Designing a minibinder against the bacterial ATP synthase epsilon chain

The target was the bacterial ATP synthase epsilon chain: MAQSQQLTLSVVTPESSIVTDVAVESIILPGEEGQLTILPGHINFITPLRPGTFAYKVGGEFQIAFLSGGFAQVFNGNVSVLAETLDMAQDLDLAATELSVAEYKRELEALKVGTAEYSALVEKRDFALAKIRTAQKKIH

The starting binder was: SLGRLLTYEEILAAVAERRRTAGVDNLPDEVIAALRSFARAMVERREEIEAAGGDDEEALENLERIQRIFLRHVDRLIELNQ

Co-folded model of the target and the binder:
């Protein structure tokens, strides 16, 4: 029996279901080793997700969001995403996030490389940079 | 390391213990269902590797890593609901 080419998406956070069983044309996930694109007919798999851009295409248009971390699975064309937090790109405060990055950069200049404080601040900076990239991302 | 992969029941028990210890019993049903679905997927992946001969050490080691990361994310989800 031929496999369906339908691709569906469900996204869940600890607080709510964001979308449930929505038919989509494609999905973009922030995988561990970079961007993953899921199309109809994709093989089954599971993967952790890193902070980064999550997107899906409906009606020829992409919906774009920042995903702070989570997991994805693909099972027979059904994609399930469990996200820690998810923020739509248009809701991200780009100006405030850019100010935070500038402040983190200044603070890092005063800290010693190799300390826990330095490493924690680098993680904050990189997380904020990922938000900025998501807010500025264009997908055709 | 090999041999540290949990069974489905052990994964569910580990999730339940984390919720109980943190006093978090109010996770939405859809979150619980998603956690169960991911636990099942990890076990099914293990069964696929074993059915193919069970000698793909890299695949087993990667799955063990995924299992550890999954449990860390469960800790984070619980923390967000405290």
């Amino acid at each position: 029996m031929a496999q369906s080419q339908q691709l569906t998406l469900s996204v869940v956070t600890p607080e709510s279901s964001i979308v449930t069983d929505v038919a989509v044309e494609s999905i973009i996930l922030p995988g561990e080793e970079g961007q993953l694109t899921i199309l109809p007919g994709h093989i089954n798999f599971i993967t952790p997700l890193r902070p980064g851009t999550f997107a899906y295409k409906v009606g020829g248009e992409f919906q774009i969001a920042f995903l702070s971390g989570g997991f994805a699975q693909v099972f027979n064309g059904n994609v399930s995403v469990l996200a820690e937090t998810l923020d739509m790109a248009q809701d991200l405060d780009l100006a405030a996030t850019e100010l935070s990055v500038a402040e983190y950069k200044r603070e890092l200049e005063a800290l010693k490389v190799g300390t826990a404080e330095y490493s924690a601040l680098v993680e904050k900076r990189d997380f904020a940079l990922a938000k900025i990239r998501t807010a500025q991302k264009k997908i055709h | 390391s090999l041999g540290r992969l949990l069974t489905y029941e052990e994964i569910l028990a580990a999730v339940a213990e984390r919720r109980r210890t943190a006093g978090v019993d109010n996770l939405p049903d859809e979150v619980i269902a998603a956690l169960r679905s991911f636990a099942r997927a990890m076990v099914e992946r293990r069964e696929e590797i074993e059915a193919a001969g069970g000698d793909d050490e890299e695949a087993l080691e990667n799955l063990e890593r995924i299992q550890r990361i999954f449990l860390r994310h469960v800790d984070r989800l619980i923390e967000l609901n405290q």

All structures and changes in binding described here are computer predictions, not measurements.

1. The first edit was H73->I, in the binder's third helix. The starting design had no reliable predicted pose, so H73 had no known partners. The variant underperformed in silico and was dropped. It also lacked a dependable pose, leaving no contacts to explain the decline.

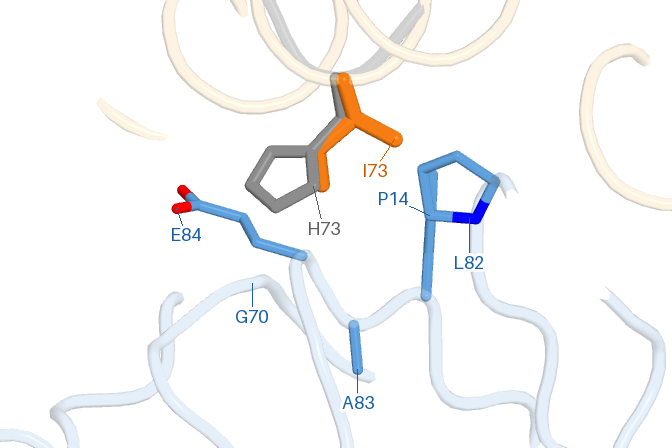
H73->I near target G70, L82 and E84, with the old binder overlaid on the new pose, the old side chain gray, the new one orange and target residues blue. Only one of the repeated predictions is pictured each time, with dashes for its possible hydrogen bonds; the text goes by what most predictions agree on, which may be fewer bonds.

2. N81->Q lengthened an amide side chain near the end of helix 3, again with no trustworthy contacts to go on. This design far outperformed the start in silico and became the running best. A confident pose emerged, with Q81 against P14 in a target loop. The extra methylene may have helped the side chain reach the proline ring, though one contact hardly explains so large a change.

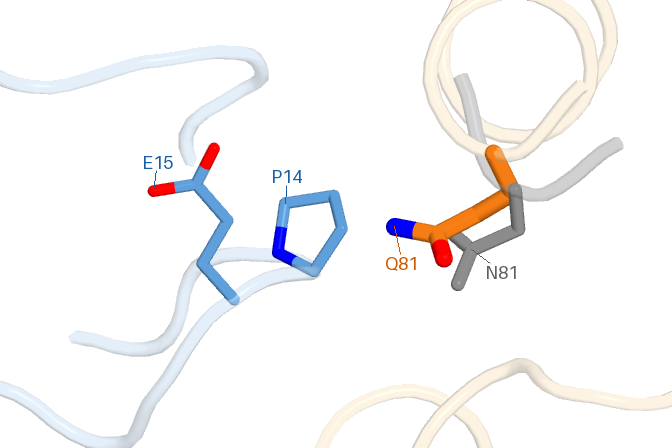
N81->Q beside target P14 and E15.

3. In helix 2, E30->P replaced a glutamate that rested on target V12. The design performed on par with the running best in silico, and the edit was not kept. Proline touched V12 too, suggesting that the charge mattered little. Proline is also often tolerated near the start of a helix, where this residue sat.

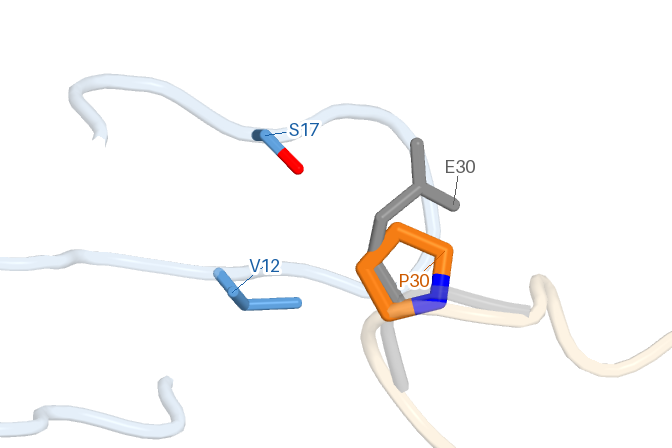
E30->P with target V12 and S17.

4. L77->A shortened a helix 3 leucine that lay against target P14, L82 and E84. In silico, the variant underperformed by a wide margin and was discarded. It could no longer be placed confidently on the target. The leucine probably filled a nonpolar space between the proline and the neighboring strand that a lone methyl group could not span.

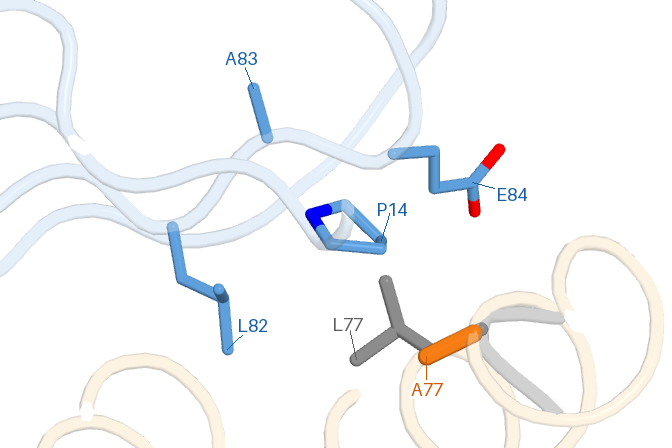
L77->A overlaid on the earlier pose, near target P14, L82 and E84.

5. The binder's R76, in helix 3, packed against target E84 and formed a salt bridge with it. Making R76->N produced a design that badly underperformed in silico, so arginine stayed. No reliable pose remained. Asparagine is short and neutral, and likely could replace neither the reach nor the charge that paired with the glutamate.

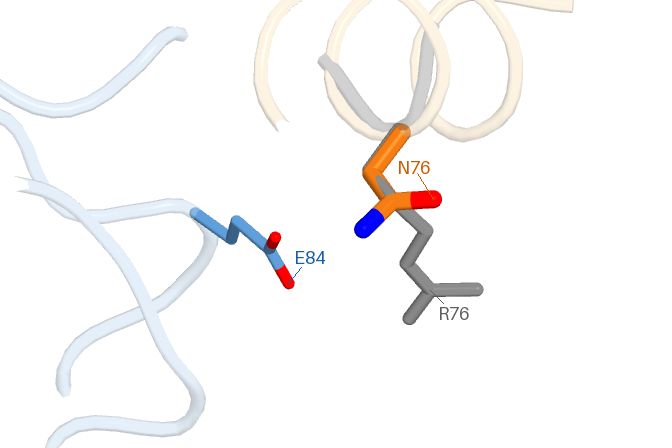
R76->N overlaid on the earlier pose, beside target E84.

6. Q81->Y put an aromatic ring where glutamine had touched target P14. The result heavily underperformed the running best in silico and was set aside. The binding pose became uncertain. Aromatic rings often stack well on proline, but this one may have been too bulky or rigid for the position.

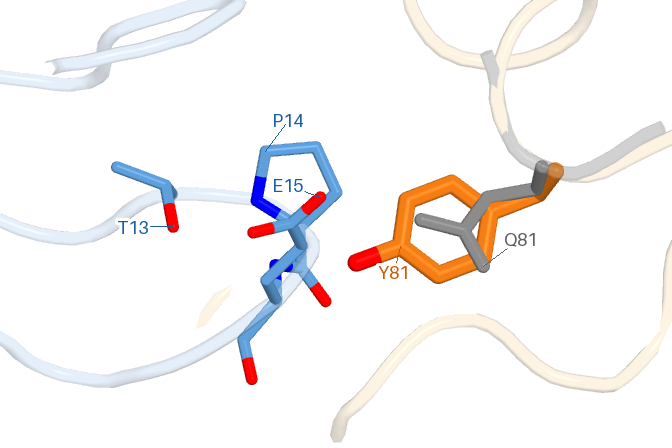
Q81->Y overlaid on the earlier pose, near target T13, P14 and E15.

7. Next came H73->W. In the running best, H73 lay over target G69, G70, F71 and E84, and hydrogen-bonded to E84. Tryptophan underperformed sharply in silico and was not retained. The complex lost its well-defined pose. Glycines have no side chains, so the binder faced target backbone here, plausibly too closely to fit a double ring.

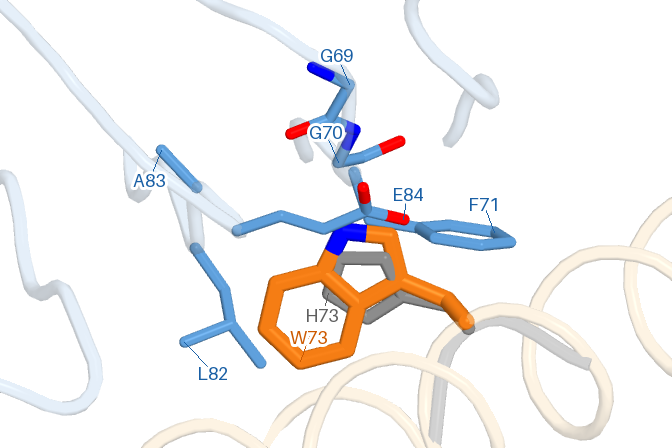
H73->W overlaid on the earlier pose, near target G69, G70, F71 and E84.

8. H73->Y swapped the same histidine, with its glycine and F71 contacts and its bond to target E84, for a single ring bearing a hydroxyl. It too greatly underperformed in silico, and histidine remained. There was no convincing pose. Tyrosine can donate a hydrogen bond, so the shared problem with tryptophan was more likely size.

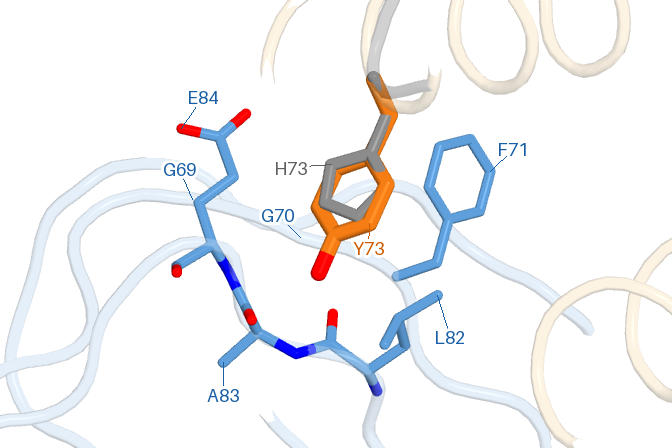
H73->Y overlaid on the earlier pose, near target G69, G70, F71 and E84.

9. F70->E changed a helix 3 phenylalanine that packed against the target's F71. This design fell well short, strongly underperforming in silico, and was dropped. Its placement on the target was unresolved. The edit removed an aromatic pairing and put a charge next to a nonpolar surface, either of which could have been costly.

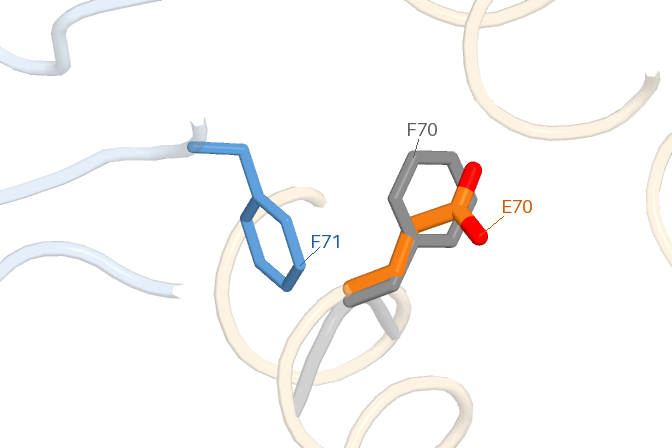
F70->E overlaid on the earlier pose, beside target F71.

10. With Q81->D, the glutamine on target P14 gave way to a shorter, acidic residue. The variant underperformed severely in silico, so Q81 was kept. No pose could be trusted. Aspartate shares asparagine's short reach, and its charge may also have been unwelcome near target E15. Of the four residues tried here, only glutamine supported a confident complex.

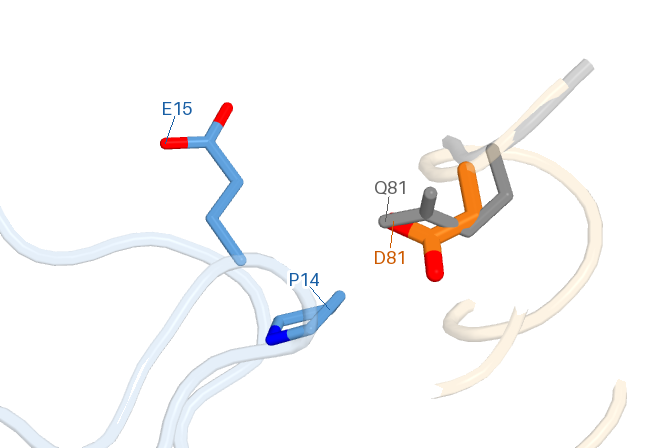
Q81->D beside target P14 and E15.

11. L80->K replaced a helix 3 leucine that leaned on target E84 and T85. In silico it underperformed by a large amount and was rejected. Lysine only grazed P14, E84 and T85. Elsewhere, the binder's V31 and L35 lost target L82 and its L77 lost E84, while its E30 picked up S17 and its V31 picked up P14. Leucine's branched shape apparently seated the binder better than a flexible charged chain, even with a glutamate nearby.

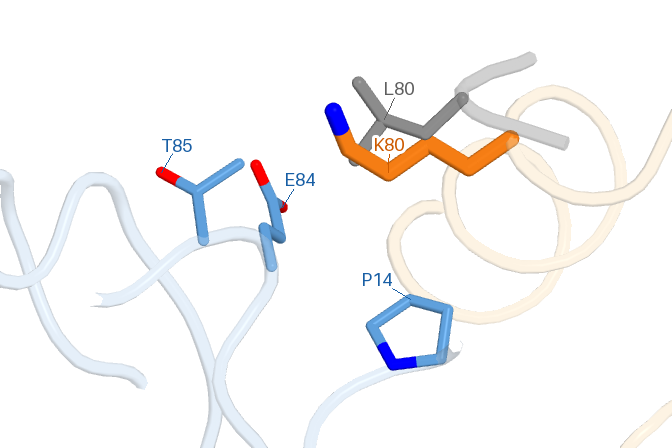
L80->K with target P14, E84 and T85.

12. The binder's F38, in helix 2, reached across target I46, F71, A72, Q73 and L82, all in strands. The edit F38->S underperformed drastically in silico and was not carried forward. The predicted pose lost its certainty. A small polar serine presumably left bare the broad patch that the ring had covered, removing a central anchor.

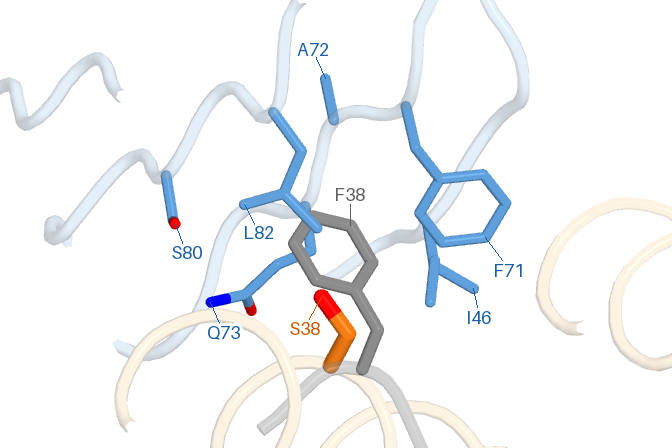
F38->S with target I46, F71, A72, Q73 and L82.

13. I69->A trimmed a helix 3 isoleucine that contacted target P48 and F71. This design outperformed the running best in silico and took its place. Alanine kept the P48 contact and gave up F71. The smaller residue may have relieved crowding, and alanine's preference for helices could also have helped.

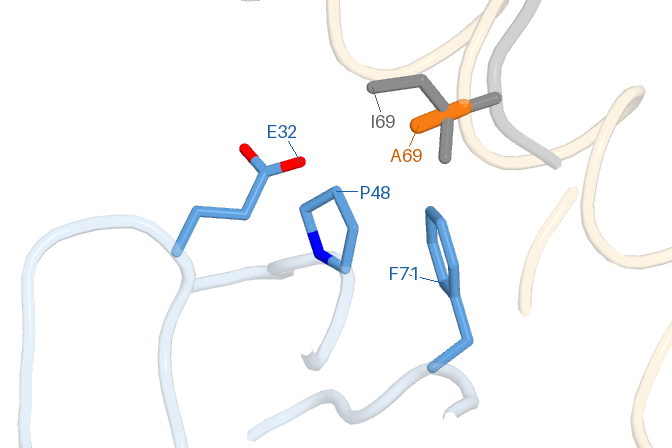
I69->A with target E32, P48 and F71.

14. On this new background, R76->I exchanged the arginine still salt-bridged to target E84 for a branched hydrocarbon. The design underperformed by a long way in silico, and R76 stayed. Once more the pose was undetermined. Both a polar and a nonpolar neutral replacement had now lost it, which pointed to a need for arginine's charge, its length or both.

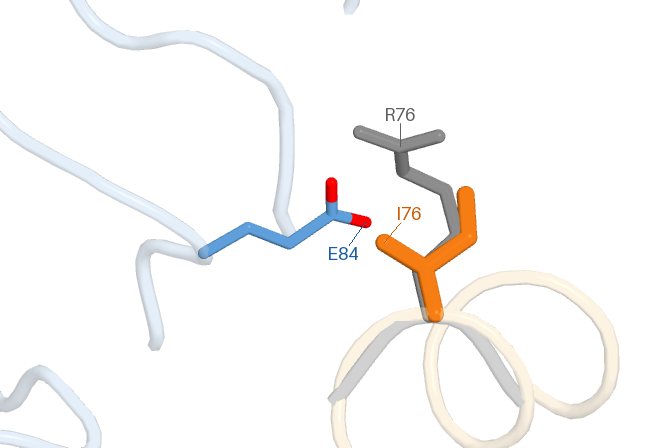
R76->I overlaid on the earlier pose, beside target E84.

15. H73->V replaced the histidine that now touched target G70, F71 and E84 and still hydrogen-bonded to E84. Valine outperformed it in silico, giving a new running best. V73 contacted only G70, so the hydrogen bond was evidently dispensable. A compact side chain probably fitted this close approach better, consistent with the results for tryptophan and tyrosine. The slightly larger isoleucine had underperformed, but in a binder without Q81, A69 or a reliable pose, so that comparison is weak.

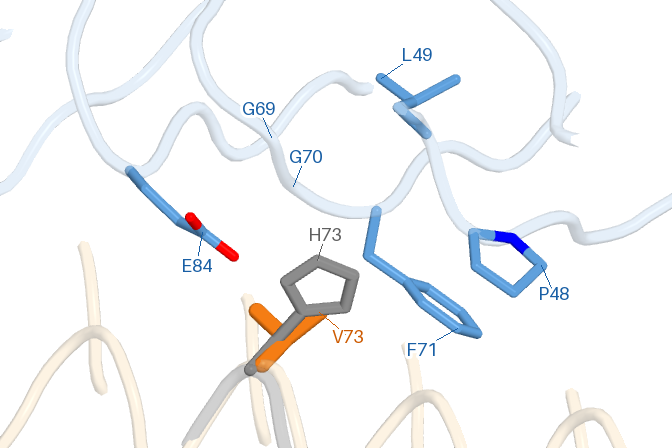
H73->V with target G69, G70, F71 and E84.

16. A34->L enlarged a helix 2 alanine that had no consistent contact with the target. The variant substantially underperformed in silico and was discarded. L34 did reach target V12 and L82, but the binder shifted, and its F38 lost contact with target S80. The added bulk seems to have acted as a wedge, making local contacts at the expense of the overall fit.

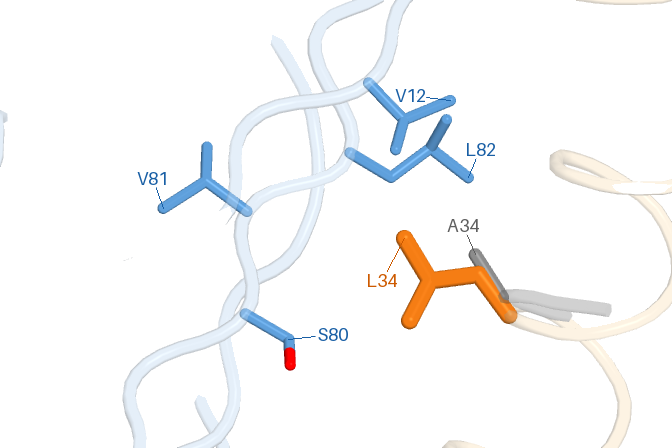
A34->L with target V12, S80 and L82.

The best design overall was design 15, carrying N81->Q + I69->A + H73->V. It far outperformed the start in silico and had a confidently predicted interface.

Its sequence was: SLGRLLTYEEILAAVAERRRTAGVDNLPDEVIAALRSFARAMVERREEIEAAGGDDEEALENLERIQRAFLRVVDRLIELQQ

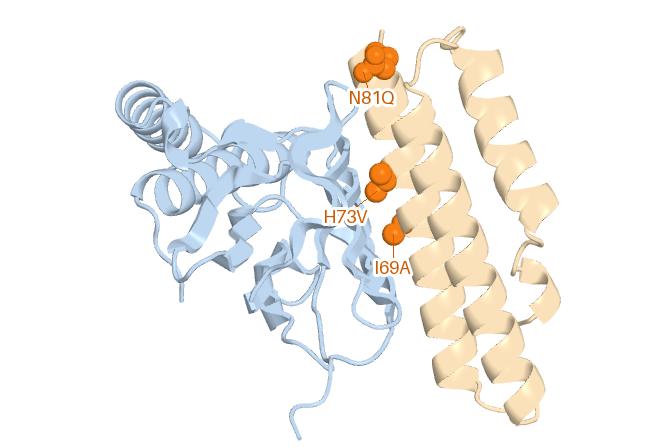
The final complex, with the target pale blue, the binder pale orange and the side chains that differ from the start as orange spheres.

For this target, the predictions favor two helices laid across its strands, anchored by large nonpolar side chains. The binder's F38 covered target F71, A72, Q73, S80 and L82, and its F70 met target F71. Its L77 sat against target P14, L82 and E84, and its L80 against E84 and T85. A small or charged replacement was predicted to be very costly at each.

The predictions also favor a long, positive side chain at binder position 76, paired with target E84. Glutamine was preferred at binder position 81, although its P14 contact was not among those seen in the final model. Other final contacts went untested, including the binder's V31 and L35 on target L82, its M42 and I66 on I46, its S37 hydrogen bond to Q73 and its R65 salt bridge to E32.

Between the anchors, the predictions favor small residues: alanine at binder positions 34 and 69, and valine at 73, facing target G70. They argue against large rings at 73 or 81, short side chains at 81, and added bulk at 34. At this site, a close overall fit appeared to matter more than extra contacts.